# Designing a minibinder for a Brevundimonas cytidylyltransferase domain protein

The target is a cytidylyltransferase domain-containing protein from unclassified Brevundimonas.

Target sequence: MTLNSAPTVVAVVAAKAVSTRVPRKNLREFHDGRSLLEIKIEQLLSAAHISEVYVSSDSPEARQIAEAAGARFIHRDPHLTRFETPWGDVIDGILHDVPAPPETFIAWCPITSPLFTRYDEAIDMLGKGDIDSVISVTRDQRFFLSSEFQPINYQWGVWHPYSQNLKPLHIHNTAISLARKADILRNRYLIGEKPGFLITDTIEGIDIDTMDEFEMAQFFYARRLGQGGPSAKT

Starting binder: MSEFDKKLEHLKKKIKRFPPETEEQAEELLKLVEKAMETKNEEYKEKAFELFKKYNKYSFPNKNGKLKIIKKN

Predicted structure:
């Protein structure tokens, strides 16, 4: 199906209360007294085409933060936070609680990409293209070896290429996954049959998983605020 | 309420919550929204949305804004 204008979109943010590598990653102070969760909700709500933000979590603290920031809260059954639960079951459980019609587009957005804000650009792609979904990817133009230590995007030998001539690989950075609610539920997956790809740089595509990445993201977040980003407080 | 009107009312609420940096920019946006609502003209609505995105201080500009968007077909 081809859209001729940007659709209205509902954002879904799945957040766990507990994280082991970065304690309280989503809820601890990230910048100037604000958590990653608060920042992500503000970023999403500021997008022109996102009408509502739903935060799914098992945390009462996440509920308080989400509702204070103007998002709606969905209590997540604890079994959906276990690593044994298939991803399709997690998606299904959360989306059934989102009170949007089947034709609504869903922006599935993790909290852990605070430098990604191109939500309206992703949504505009749906309005302009013959695509049914959008995902974000980081372009990576380096020398790759497989898990068996074989070259993926180059050949060993006398013709070892300059890195700028390599075919790039792309990291599925998960900063946004955008698809129609009905399609996600039918497929039990966020990517459709005709996906579009929004290409990010490395910084924009940071997905925080370690304390080093948390601190790196803090640095670049503060730097971008100093270069014309919005005021963090009103 | 039509879908056209719903989108404009929604944008009006967003402008109140996430105003542009200057009063002149806010006035420009609101005048365009009101013009779109009065005329029911899709061009004024589209301009209002584009201007709101342009003035969004809660979004970081992509410093590599020339990165290609690649469709898979």
């Amino acid at each position: 199906m081809t859209l001729n204008s940007a659709p209205t979109v509902v954002a879904v943010v799945a957040a766990k209360a507990v994280s082991t590598r970065v304690p309280r990653k989503n809820l601890r102070e990230f910048h100037d007294g604000r958590s990653l969760l608060e920042i992500k909700i503000e970023q999403l709500l500021s997008a022109a085409h996102i009408s509502e933000v739903y935060v799914s979590s098992d945390s009462p603290e996440a509920r308080q933060i989400a509702e204070a920031a103007g998002a709606r809260f969905i209590h997540r059954d604890p079994h959906l936070t276990r690593f044994e639960t298939p991803w399709g079951d997690v998606i299904d459980g959360i989306l059934h609680d989102v009170p949007a019609p089947p034709e609504t587009f869903i922006a599935w957005c993790p909290i852990t990409s605070p430098l990604f804000t191109r939500y309206d650009e992703a949504i505009d792609m749906l309005g302009k293209g013959d695509i049914d979904s959008v995902i974000s990817v980081t372009r990576d133009q380096r020398f790759f070896l497989s898990s068996e230590f074989q070259p993926i995007n180059y050949q060993w030998g006398v013709w070892h290429p300059y890195s700028q001539n390599l075919k790039p690989l792309h990291i599925h950075n998960t900063a946004i996954s955008l698809a129609r609610k009905a399609d996600i539920l039918r497929n039990r997956y966020l990517i459709g049959e005709k996906p579009g790809f929004l290409i990010t740089d490395t910084i924009e595509g940071i997905d925080i998983d370690t304390m080093d990445e948390f601190e790196m993201a803090q640095f670049f977040y503060a730097r971008r605020l100093g270069q014309g980003g919005p005021s963090a407080k009103t | 309420m039509s879908e056209f009107d719903k989108k404009l009312e929604h944008l009006k609420k967003k402008i109140k919550r996430f105003p542009p940096e200057t009063e002149e920019q806010a006035e420009e946006l609101l005048k365009l929204v009101e013009k779109a609502m009065e005329t029911k003209n899709e061009e004024y609505k589209e301009k209002a949305f584009e201007l709101f995105k342009k003035y969004n201080k809660y979004s970081f500009p992509n410093k590599n804004g020339k990165l290609k968007i690649i469709k898979k077909n």

All structures and binding effects here are computed predictions that experiments have yet to confirm.

## Helix 1 and the loops

Problem: Tell me whether the binder's F18L/K71I variant gains or loses predicted affinity against the reference, the best design so far (initially the starting binder).

Solution: It loses a great deal. In the binder's loops, Phe18 rests on target Leu45 and Ser46, and Lys71 on target Ile131. The variant has no reliable pose, so either substitution could be responsible.

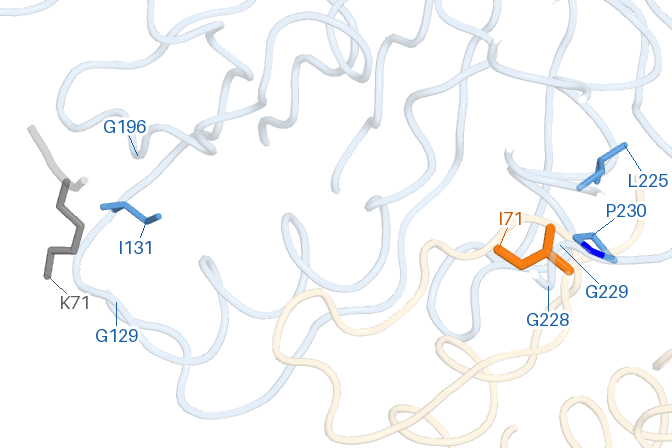
K71I, overlaid on the earlier pose, near target Ile131 and Leu225, with the old side chain gray, the new one orange and target residues blue. Throughout, dashed lines are the polar contacts of just the one model drawn; the text counts only contacts that most of the models share.

Problem: Would E3D/K14M help or hurt the modelled interaction?

Solution: Hurt, badly, leaving the pose uncertain. In binder helix 1, Glu3 only grazes the target, but Lys14 hydrogen-bonds to the backbone of target Leu45, Ala47 and Ile50. Methionine has no amino group to offer those carbonyls, making K14M the likelier cause.

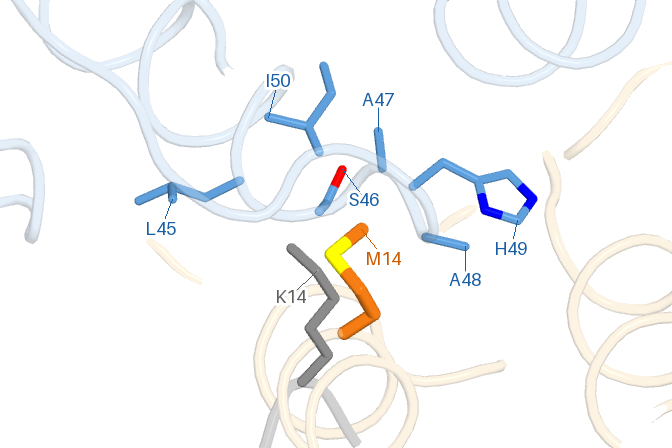
K14M, overlaid on the earlier pose, beside target Leu45 through Ile50.

## Helix 3 and its neighbors

Problem: Can E42P/Y58G be expected to out-bind the reference?

Solution: Yes, and it becomes the reference. Binder position 42, in helix 3, makes no lasting contact either way, while Gly58 gives up the loop tyrosine's packing against target Glu42, Ser46 and Pro230. The binder repositions: its Pro61 meets target Gln43 and its Lys63 meets target Arg34, while hydrogen bonds to target Thr117 and a contact with target Arg118 disappear. Glycine's flexibility may permit this rearrangement.

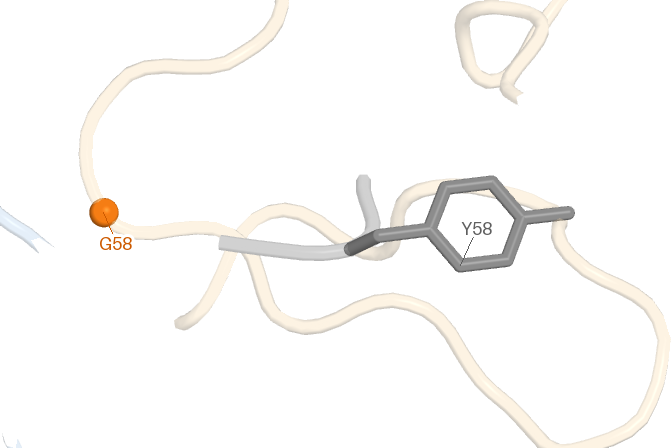
Y58G, with the old binder overlaid on the new pose and no target residue close enough to draw.

Problem: Does K53S/K63E gain or lose predicted affinity?

Solution: It loses affinity. Binder Lys53, in helix 3, forms a salt bridge with target Asp124 and a hydrogen bond with target His49; serine instead hydrogen-bonds to target Asp120. In a binder loop, Glu63 replaces a salt bridge to target Asp32 with a nearby like charge. Both acidic sites seem to prefer a positive partner.

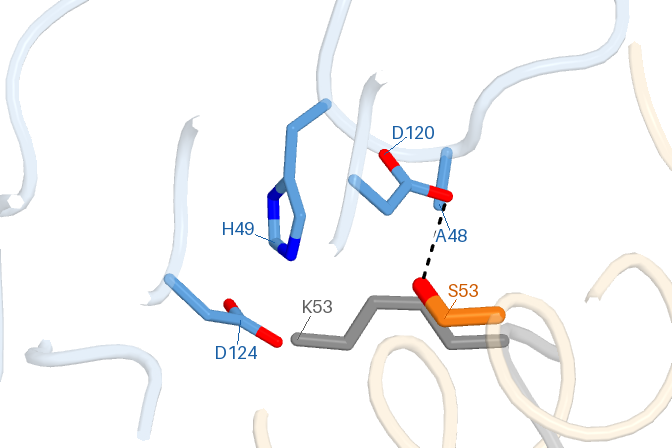
K53S among target Ala48, His49, Asp120 and Asp124.

Problem: In the model, would F18G/K53G help or hurt binding?

Solution: Hurt, severely, and no convincing pose emerges. Glycine removes both the binder's Phe18 ring from target Glu42, Leu45 and Ser46 and its Lys53 salt bridge to target Asp124. It may also loosen helix 3.

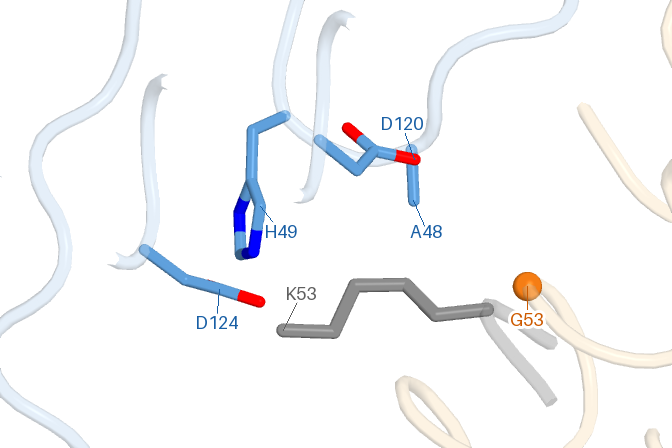
K53G beside target Ala48, His49, Asp120 and Asp124.

Problem: Can R17Y/K63R beat the reference in computed affinity?

Solution: No, it falls short, and the pose moves. Arg17 in binder helix 1 hydrogen-bonds to the backbone of target Ala69, whereas tyrosine finds no stable partner. Binder Arg63 stays positive but trades the salt bridge with target Asp32 for a bond to that residue's backbone. Either loss could matter.

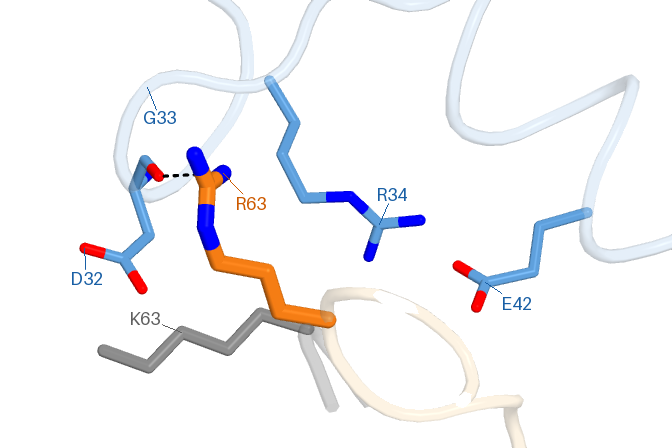
K63R near target Asp32, Arg34 and Glu42.

## Around target Leu45 to Ala48

Problem: Tell me whether K14I/F18Y raises or lowers predicted affinity.

Solution: It lowers it sharply, with no dependable pose. Isoleucine, like methionine earlier, cannot supply binder Lys14's hydrogen bonds to the target backbone. Binder Tyr18 keeps an aromatic ring, but its added hydroxyl cannot be judged separately.

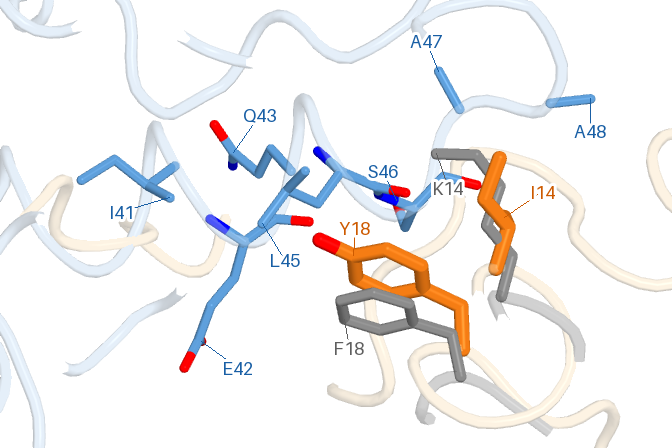
K14I and F18Y, overlaid on the earlier pose, near target Glu42, Leu45, Ser46 and Ala48.

Problem: Would F52Y/N73V be expected to help or hurt?

Solution: Help, and both substitutions carry forward. In binder helix 3, Tyr52 retains phenylalanine's packing on target Ala48, adds contact with target Ser46 and hydrogen-bonds to its backbone. The binder's terminal residue 73 has no persistent contact before or after, so the new hydroxyl is the more plausible source of the gain.

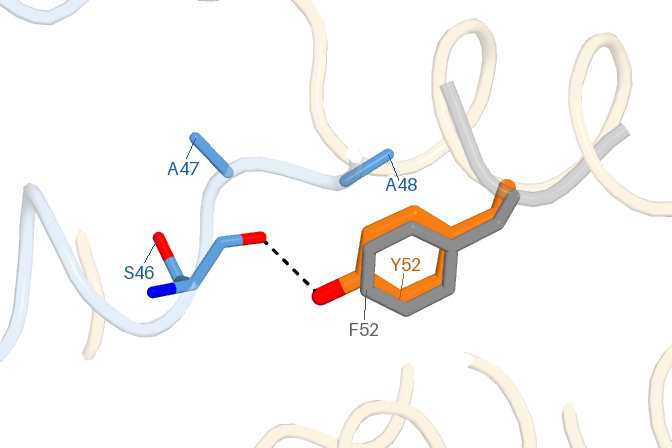
F52Y beside target Ser46, Ala47 and Ala48.

Problem: Is K7I/F18L predicted to out-bind the reference?

Solution: No, it falls far short and cannot be placed reliably. Lys7 in binder helix 1 merely brushes target Ala6 and Thr8. F18L has now appeared in two heavy losses with different partners, suggesting that leucine cannot replace the broad ring against target Glu42, Leu45 and Ser46.

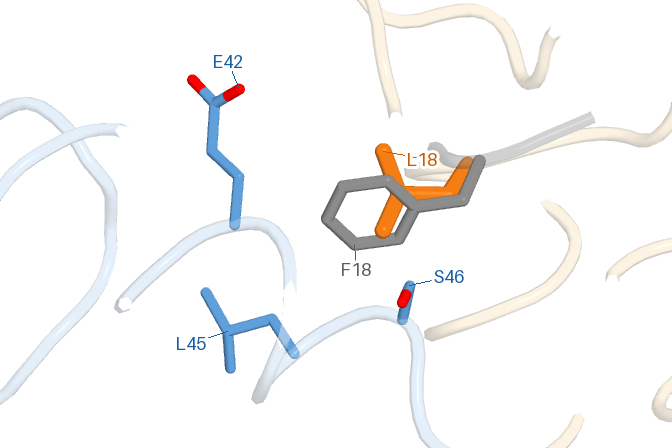
F18L near target Glu42, Leu45 and Ser46.

## The strands and surrounding positions

Problem: Does K45S/F60Q gain or lose computed affinity?

Solution: It loses affinity. Binder position 45, in helix 3, is peripheral with either residue. Phe60 in binder strand 1 nestles against target Leu115, Thr117, Tyr221 and Arg224, a site that polar glutamine does not hold, probably explaining the drop. As the pose shifts, binder Lys7 gains a hydrogen bond to the backbone of target Ala6, but binder Pro61 leaves target Gln43 and binder Lys68 leaves target Leu225.

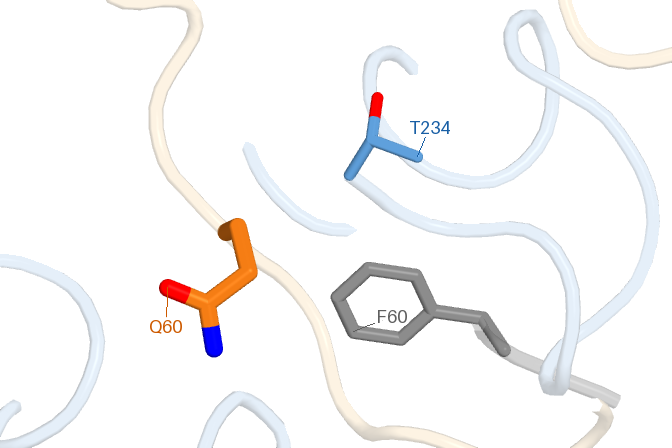
F60Q, with the old binder overlaid on the new pose, near target Thr234.

Problem: Would K63Y/L67Q help or hurt predicted binding?

Solution: Hurt, considerably. Binder Lys63 now hydrogen-bonds to the backbone of target Asp32 and lies against target Arg34; uncharged tyrosine only skims the area. In binder strand 2, Gln67 loses leucine's faint contact with target Ser46, and Lys68 again leaves target Leu225. These modest changes do not fully explain so large a drop.

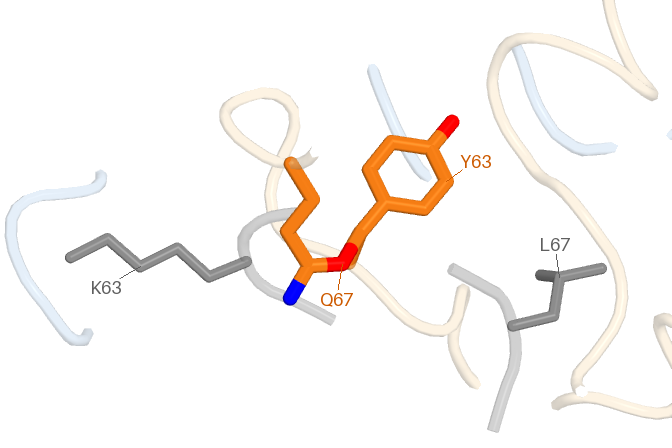
K63Y and L67Q, with the old binder overlaid on the new pose and no target residue close enough to draw.

Problem: Can P42A/S59A out-bind the reference in the model?

Solution: Yes, it can, and it becomes the reference. Binder position 42 still has no regular target partner, and loop position 59 still just grazes target Thr117. Elsewhere, binder Asn62 gains a backbone hydrogen bond to target Arg34, and binder Lys72 a salt bridge to target Asp201. The effect appears indirect, perhaps because alanine suits helix 3 better than proline.

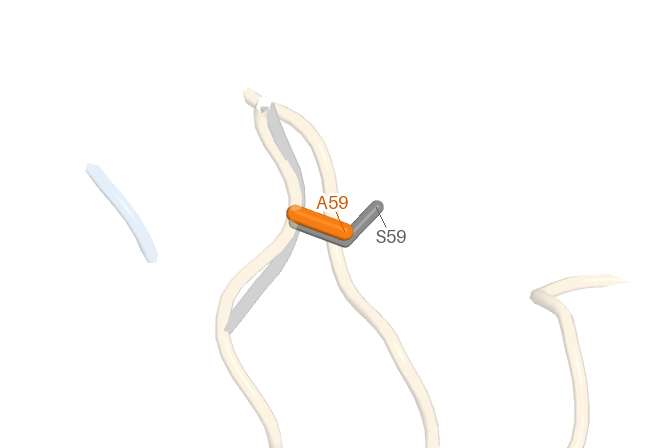
S59A, with no target residue close enough to draw.

Problem: Tell me whether K53D/A59V gains or loses predicted affinity.

Solution: It loses heavily, and its pose is unresolved. Aspartate replaces binder Lys53's salt bridge to target Asp124 with a negative charge that both this residue and target Asp120 would likely repel. Branched Val59 might also strain the binder loop.

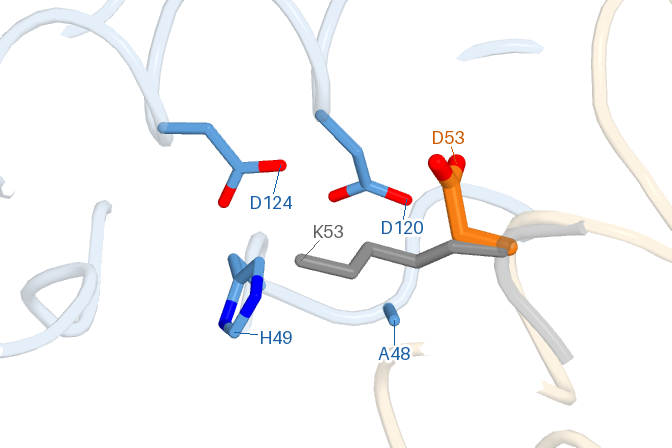
K53D beside target Ala48, His49, Asp120 and Asp124.

Problem: Would A59D/F60R help or hurt the computed interaction?

Solution: Hurt, greatly. Binder Asp59 gains hydrogen bonds to target Gln43 and Tyr221, but Arg60 keeps none of phenylalanine's contacts. The binder shifts, its Lys53 losing packing against target His49 and its Pro61 losing target Arg34 and Gln43. The new polar bonds apparently cannot make up for the missing ring.

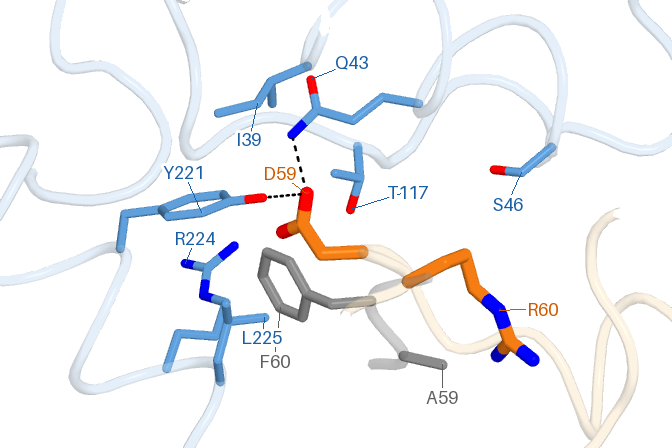
A59D and F60R, with the old binder overlaid on the new pose, near target Gln43, Thr117, Tyr221 and Arg224.

Problem: Is H10Q/F60Q expected to out-bind the reference?

Solution: No, it falls short. In binder helix 1, Gln10 keeps histidine's contact with target Ser51 and adds a hydrogen bond to its backbone. Binder Gln60 again vacates the phenylalanine site, and the altered pose sheds contacts with target Arg34, Gln43 and His49. The repeat points to F60Q as the likely cause.

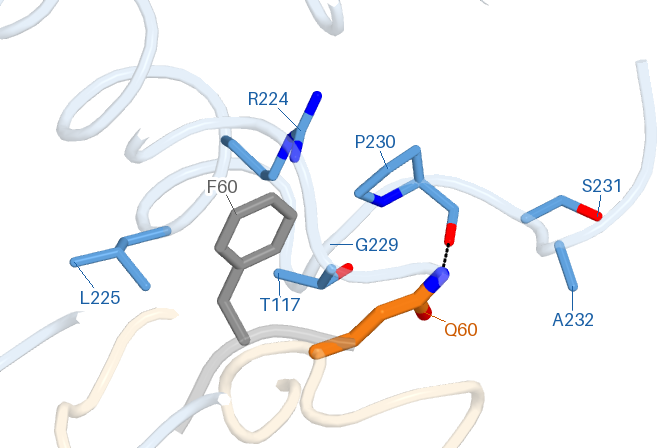
F60Q near target Thr117, Arg224 and Leu225.

## What the target wants

The best design comes from the P42A/S59A variant and carries E42A/F52Y/Y58G/S59A/N73V relative to the start. It is predicted to bind far better than the starting binder, with a confidently modelled interface.

Final binder: MSEFDKKLEHLKKKIKRFPPETEEQAEELLKLVEKAMETKNAEYKEKAFELYKKYNKGAFPNKNGKLKIIKKV

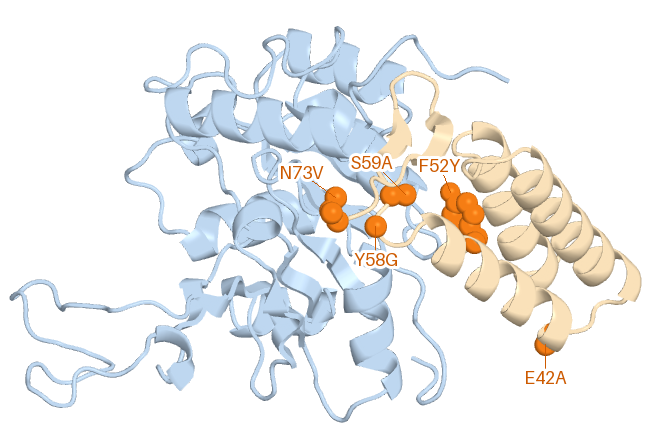
The final complex, with the target pale blue, the binder pale orange and side chains that differ from the start as orange spheres.

The predictions favor hydrogen-bond donors facing the target's exposed backbone: binder Lys14 at target Leu45, Ala47 and Ile50, binder Tyr52 and Asn56 at target Ser46, and binder Arg17 at target Ala69. They also favor two phenylalanines, binder Phe18 against target Glu42, Leu45 and Ser46, and binder Phe60 against target Leu115, Thr117, Tyr221 and Arg224. Binder lysines at 53, 63 and 72 complement target Asp124, Asp32 and Asp201, respectively. Small residues at binder positions 58 and 59 accompany the better designs, perhaps by letting the following strand settle against target Arg34 and Gln43.

The predictions argue against hydrophobic replacements for binder Lys14, smaller side chains at 18, polar or charged ones at 60, and acidic ones at 53 or 63. Because every variant pairs two substitutions, these preferences remain inferences, strongest where different pairings give the same result.